Q: The target is a helix-turn-helix transcriptional regulator from Gammaproteobacteria: MVTAFGKFLRKLRVEQELVLREMAESLGISSAQLSAMELGKRTIQPTLAKKIVDIYGVASVEEVEQLIDVSQPAIKTDLTSGNDKQRETMIMFARAFDELSDEQLKSVQEIIMN

The starting minibinder has 86 residues: SNAPEAARLRSEMRSMSRDGNAFLVFVDENDVPPDLARAVARKYARDFRAALRRARELGDPSVDGAAEDLRFVLSSIEDLLDELDA

Where do they meet?

A: The site includes target K7, R10, K11 and V14 on a helix, loop residues E17 to L20, and helical R21, E22, S31 and S35. Binder helices 1 and 3 cover it. All structures and binding outcomes here are computed, with no measurements behind them.

Q: Taking this design as the template, what does R18L+F72H do?

A: On helix 1, R18 forms a salt bridge with target E17; on helix 3, F72 contacts target L20, S31, A32 and S35. Predicted binding is stronger, and this mutant becomes the template. L18 lies along target E17, L18 and V19, while H72 keeps target L20 and hydrogen-bonds to S35 and E38. Either loop packing or polar pairing could explain the gain.

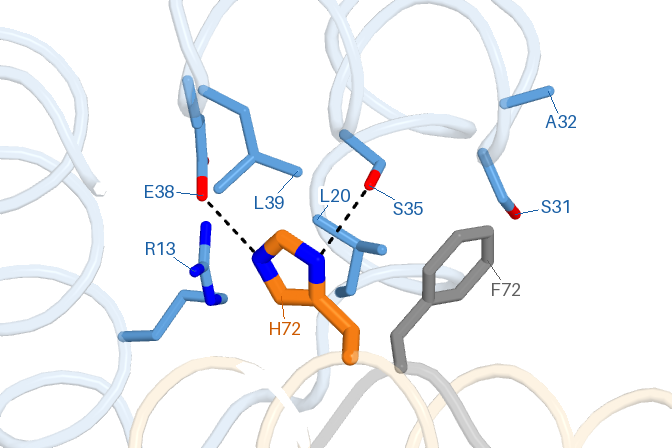
F72H near target L20, S35 and E38, with the old side chain gray, the new orange and target residues blue. Throughout, dashed lines are the polar contacts of just the one model drawn; a bond that most other predictions lack is treated as absent in the text.

Q: What about S17Y+N21W?

A: On helix 1, S17 grazes target V19 and N21 rests against target R10. The mutant ranks far worse, with no reliable binding mode. Two large rings may crowd this face.

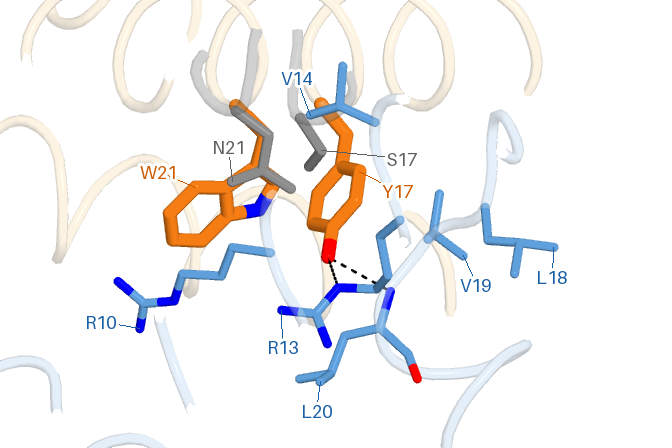
S17Y+N21W near target R10, V14 and V19.

Q: And L18V+D69Y?

A: L18 lines the target loop; D69, on helix 3, contacts target V19 and holds R21 by both backbone and charge. Computed binding drops sharply, leaving placement uncertain. Tyrosine may not fit where the small acid sits, though valine could contribute.

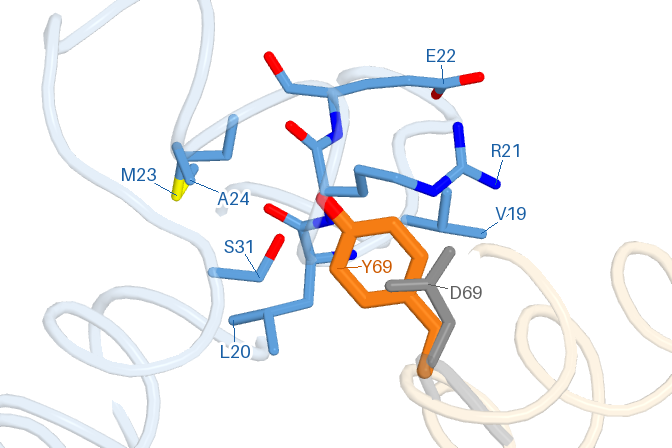
D69Y overlaid on the earlier pose, near target V19, L20 and R21.

Q: How does G65A+S76D fare?

A: On helix 3, G65 skims target R21 and S76 hydrogen-bonds to target R10. Predicted affinity is about the same, so the template stays. A65 meets target R21 and D76 pairs with target R10, but losses elsewhere, including D69's hydrogen bond to the target backbone, may offset this.

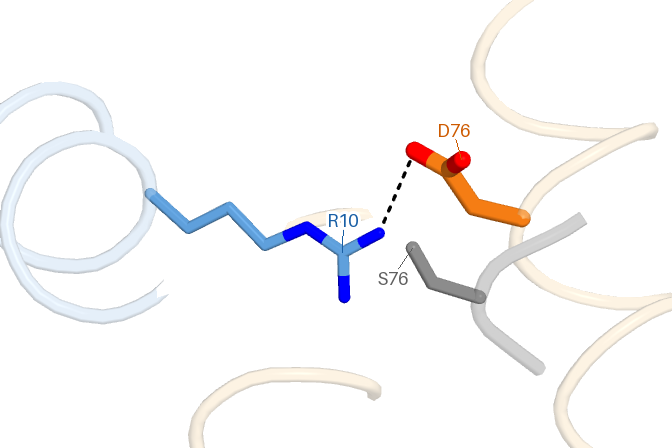
S76D beside target R10.

Q: What happens with D28A+E29Q?

A: These helix 1 acids form salt bridges with target K7 and K11, respectively. Predicted binding is weaker. A28 has no stable contact and Q29 hardly reaches target K11, suggesting that the charge pairs matter.

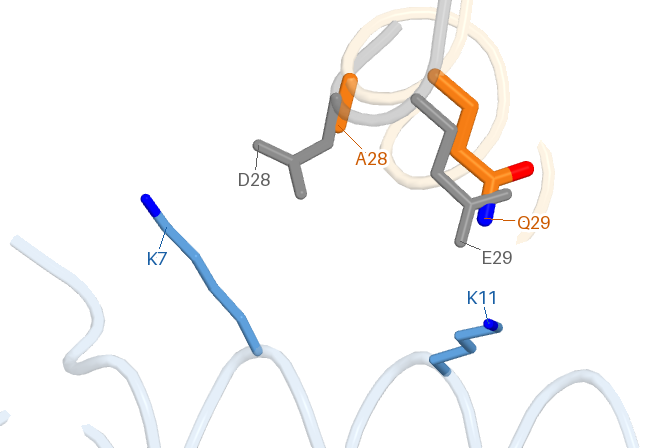
D28A+E29Q beside target K7 and K11.

Q: And A66N+E68I?

A: On helix 3, A66 brushes target R21 and E68 has no consistent partner. The mutant ranks better and becomes the template. N66 and I68 only graze target R21 and S31. D69 gains target L20 but loses its salt bridge, and H72 gains target L39. The benefit may be indirect, through the seating of the helix.

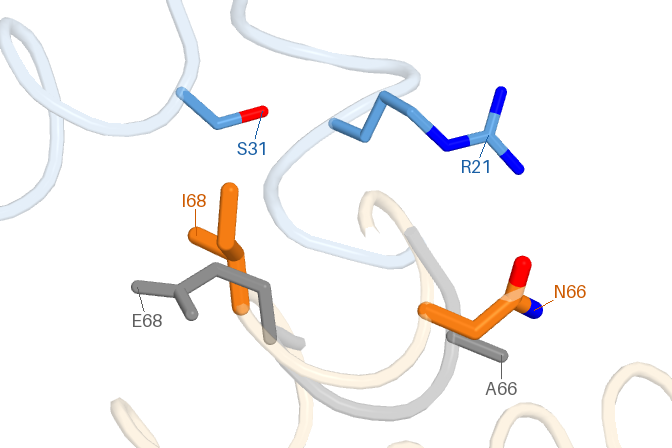
A66N+E68I near target R21 and S31.

Q: What does L24S+H72V do?

A: L24, on helix 1, leans on target R10; H72 contacts target L20 and L39 and hydrogen-bonds to S35 and E38. Computed binding is essentially unchanged, and the template stays. S24 loses contact and V72 keeps only target L20. New packing of binder A22 and V25 against target V14 may compensate.

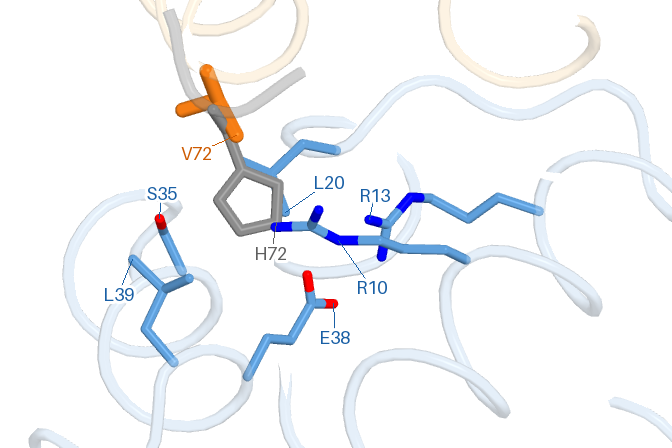
H72V near target L20, S35, E38 and L39.

Q: How about N21Y+S75A?

A: N21 touches target R10, while S75 on helix 3 has no stable partner. Predicted affinity is far lower, and no dependable pose emerges. As with tryptophan, a ring at binder position 21 may be too bulky, though neither mutant isolates it.

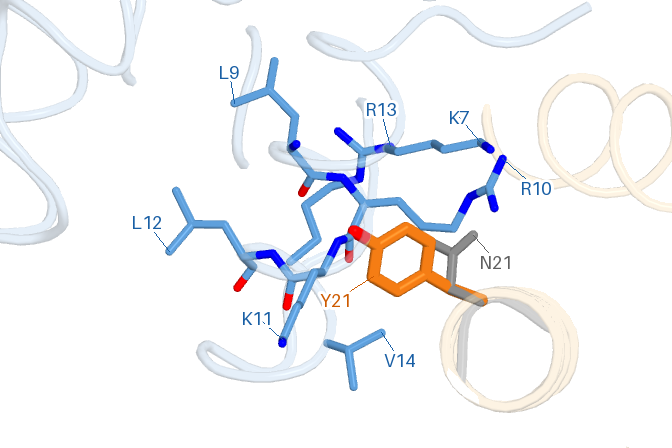
N21Y overlaid on the earlier pose, near target R10, R13 and V14.

Q: And V25M+G65D?

A: V25, on helix 1, sits against target R10 and K11; G65 skims target R21. The modelled interface deteriorates. M25 contacts target K11 and V14, and D65 meets target R21. Binder E29 stops packing against K11, perhaps displaced by the longer methionine.

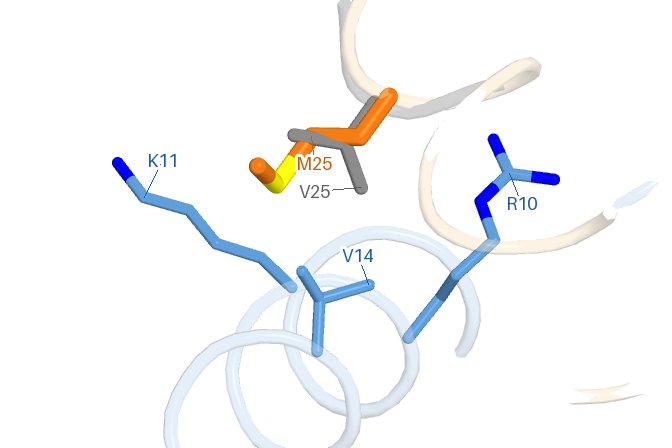
V25M near target R10, K11 and V14.

Q: What comes of H72N+I77V?

A: H72 spans target L20, S35, E38 and L39; I77, also on helix 3, makes no lasting contact. Computed binding goes down. N72 retains only target L20 and S35. Lost reach alone is an incomplete explanation, since the V72 mutant holds level with less, so I77V may contribute.

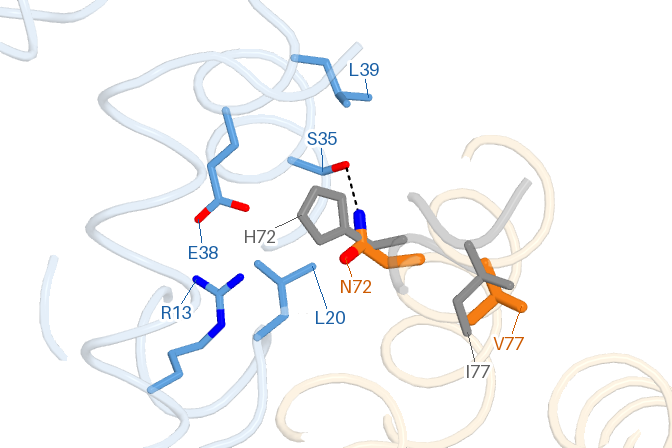
H72N+I77V with target L20, S35, E38 and L39.

Q: What about L24Q+D28W?

A: L24 touches target R10, and D28 pairs with target K7. Predicted binding is much weaker. Q24 hydrogen-bonds to target R10 and W28 covers target V2, K7 and R10. These contacts apparently cannot repay the lost salt bridge and reduced packing by binder N21, D69 and H72.

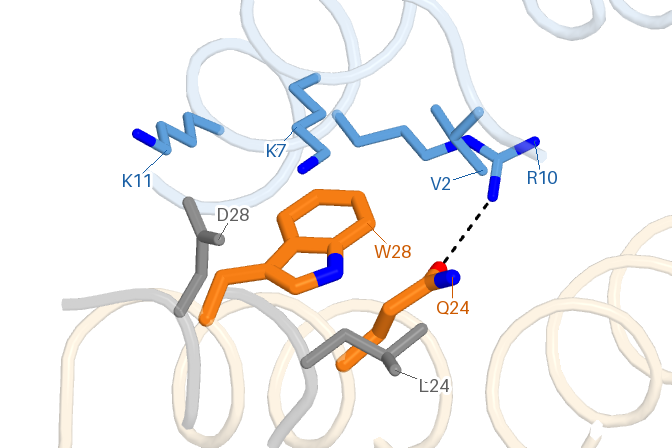
L24Q+D28W near target V2, K7 and R10.

Q: And N21D+A22V?

A: N21 rests against target R10, and neighbouring A22 grazes target V14. The modelled interface improves, making this the template. D21 forms salt bridges with target R10 and R13, while V22 packs against target V14. A compact acid plausibly suits the arginines and valine the hydrophobic neighbour, but their contributions cannot be separated.

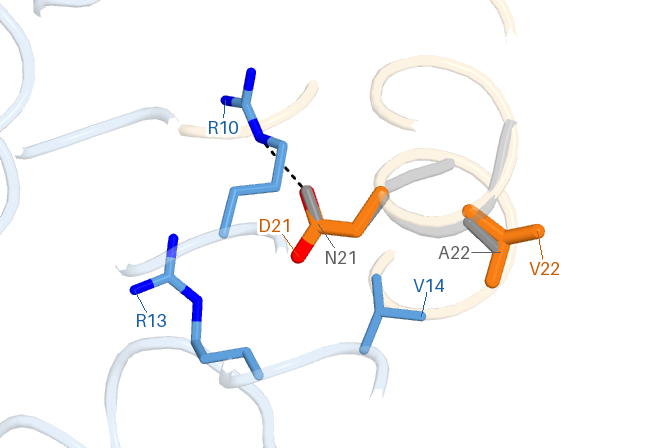
N21D+A22V beside target R10, R13 and V14.

Q: How does L24D+D69W fare?

A: L24 contacts target R10; D69 lies along target V19 to R21, hydrogen-bonding to the backbone. The mutant ranks far worse, without a trustworthy pose. Tryptophan, like tyrosine, may obstruct that close approach, though L24D could also hurt.

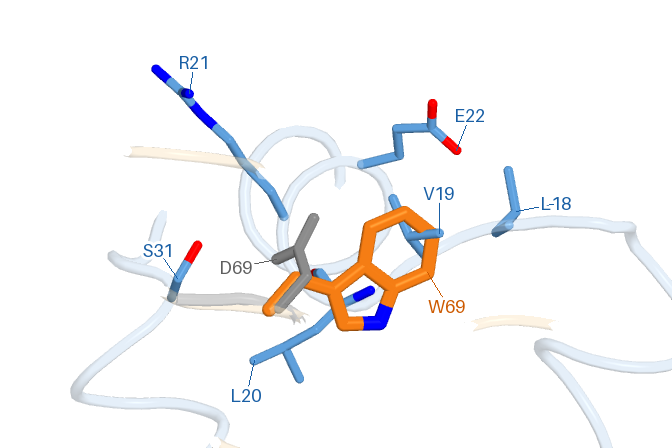
D69W overlaid on the earlier pose, near target V19, L20 and R21.

Q: What does D69E+H72L do?

A: D69 hydrogen-bonds to the backbone of target R21, and H72 to target S35 and E38. Predicted affinity is much lower. E69 bonds to target L20's backbone instead and forms a salt bridge with R21, while L72 scarcely reaches target L20 and S35. The longer acid may shift the helix just as histidine's bonds disappear.

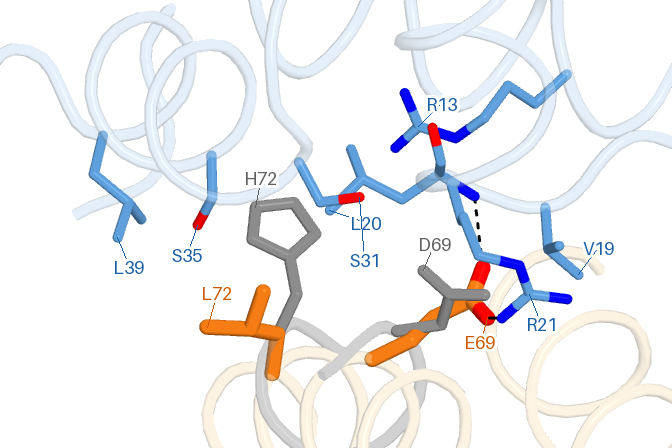
D69E+H72L near target L20, R21 and S35.

Q: And D28E+E29M?

A: D28 and E29 pair with target K7 and K11. Computed binding falls steeply, and the binder cannot be placed reliably. Removing one charge and extending the other probably upsets the lysine pairing.

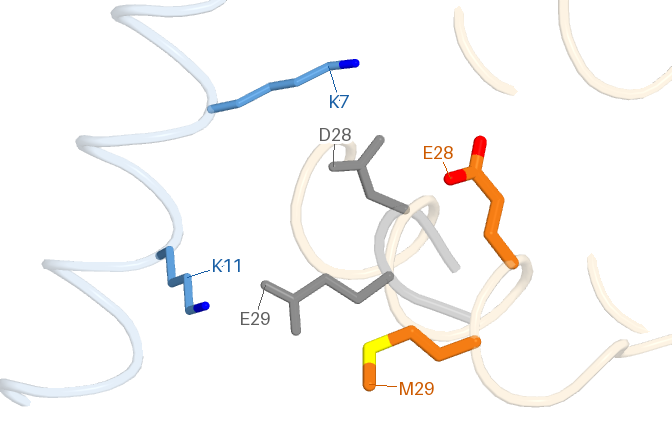
D28E+E29M overlaid on the earlier pose, beside target K7 and K11.

Q: What about E29Q+D79P?

A: E29 pairs with target K11; D79, on helix 3, brushes target M1 and V2. Predicted binding is far weaker, with no clear pose. Proline may distort the helix, compounding the lost charge.

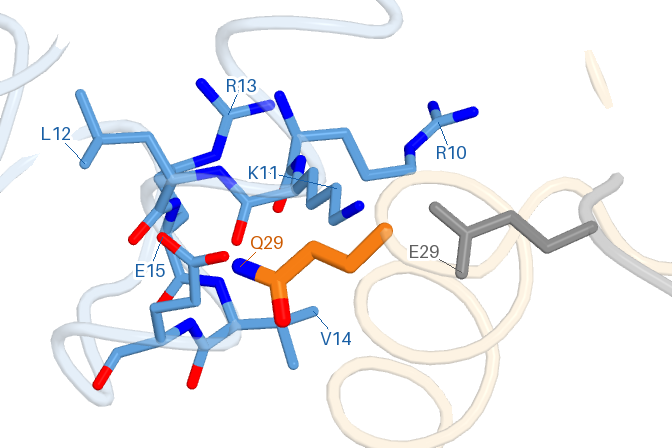
E29Q overlaid on the earlier pose, near target K11 and V14.

Q: How does L24Y+E83Q compare?

A: L24 leans on target R10, and E83, on helix 3, skims target M1. The modelled interface deteriorates greatly. Y24 contacts target V2 and R10, Q83 still grazes M1, and binder H72 gains a hydrogen bond to target R10. These contacts do not explain the drop.

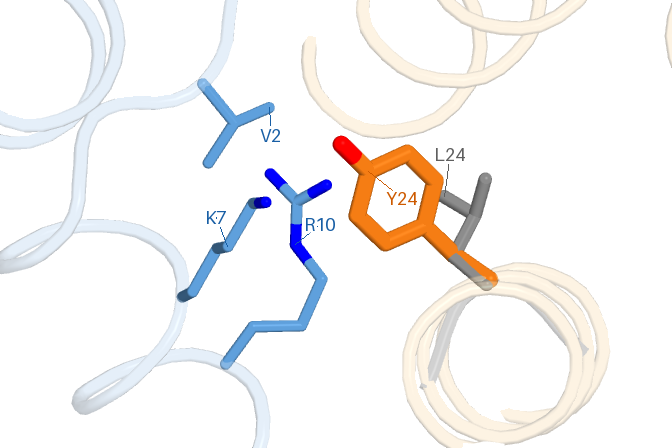
L24Y near target V2, K7 and R10.

Q: And D28S+E83V?

A: D28 forms a salt bridge with target K7, while E83 hardly reaches target M1. The mutant ranks far worse, and its placement is uncertain. Losing the acid at binder position 28 is a plausible cause, though E83V may share responsibility.

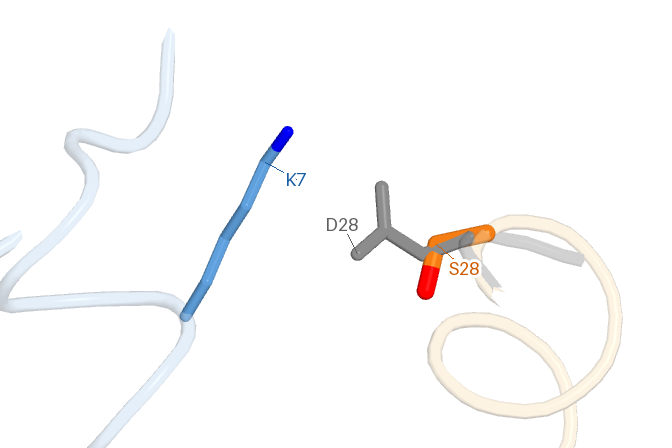
D28S overlaid on the earlier pose, beside target K7.

Q: Which design ranks best overall?

A: The one carrying R18L+N21D+A22V+A66N+E68I+F72H, whose predicted binding is far stronger than the starting design's: SNAPEAARLRSEMRSMSLDGDVFLVFVDENDVPPDLARAVARKYARDFRAALRRARELGDPSVDGNAIDLRHVLSSIEDLLDELDA

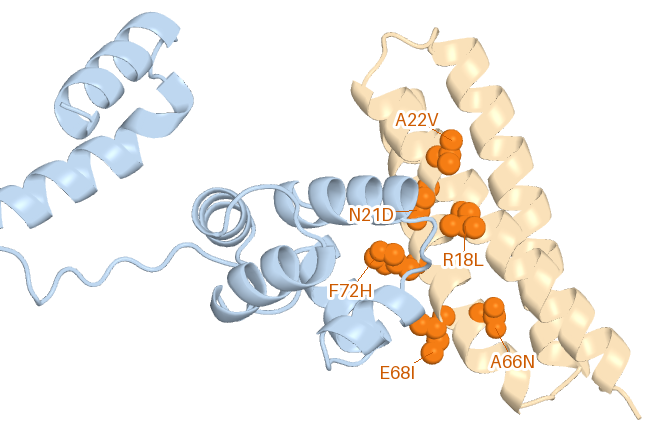
The final complex, with the target pale blue, the binder pale orange and mutated side chains as orange spheres.

Q: What does this target want from a binder?

A: On helix 1, the predictions favor acids facing the target's basic helix: D21 for target R10 and R13, D28 for K7, and E29 for K11. Modest hydrophobic side chains at binder positions 18, 22, 24 and 25 supply packing, while binder R14 holds target E22 and the backbone of E17.

On helix 3, they favor short, acidic D69 against the backbone of target R21, H72 reaching target S35 and E38, and S76 bonding to target R10. Mutants containing V72 or D76 hold level, so those positions allow some latitude.

Because the mutations come in pairs, individual blame is tentative. Still, the predictions argue against aromatic rings at binder positions 21, 24, 28 and 69, removing the acids at 28 and 29, lengthening 25 or 69, and placing proline in helix 3.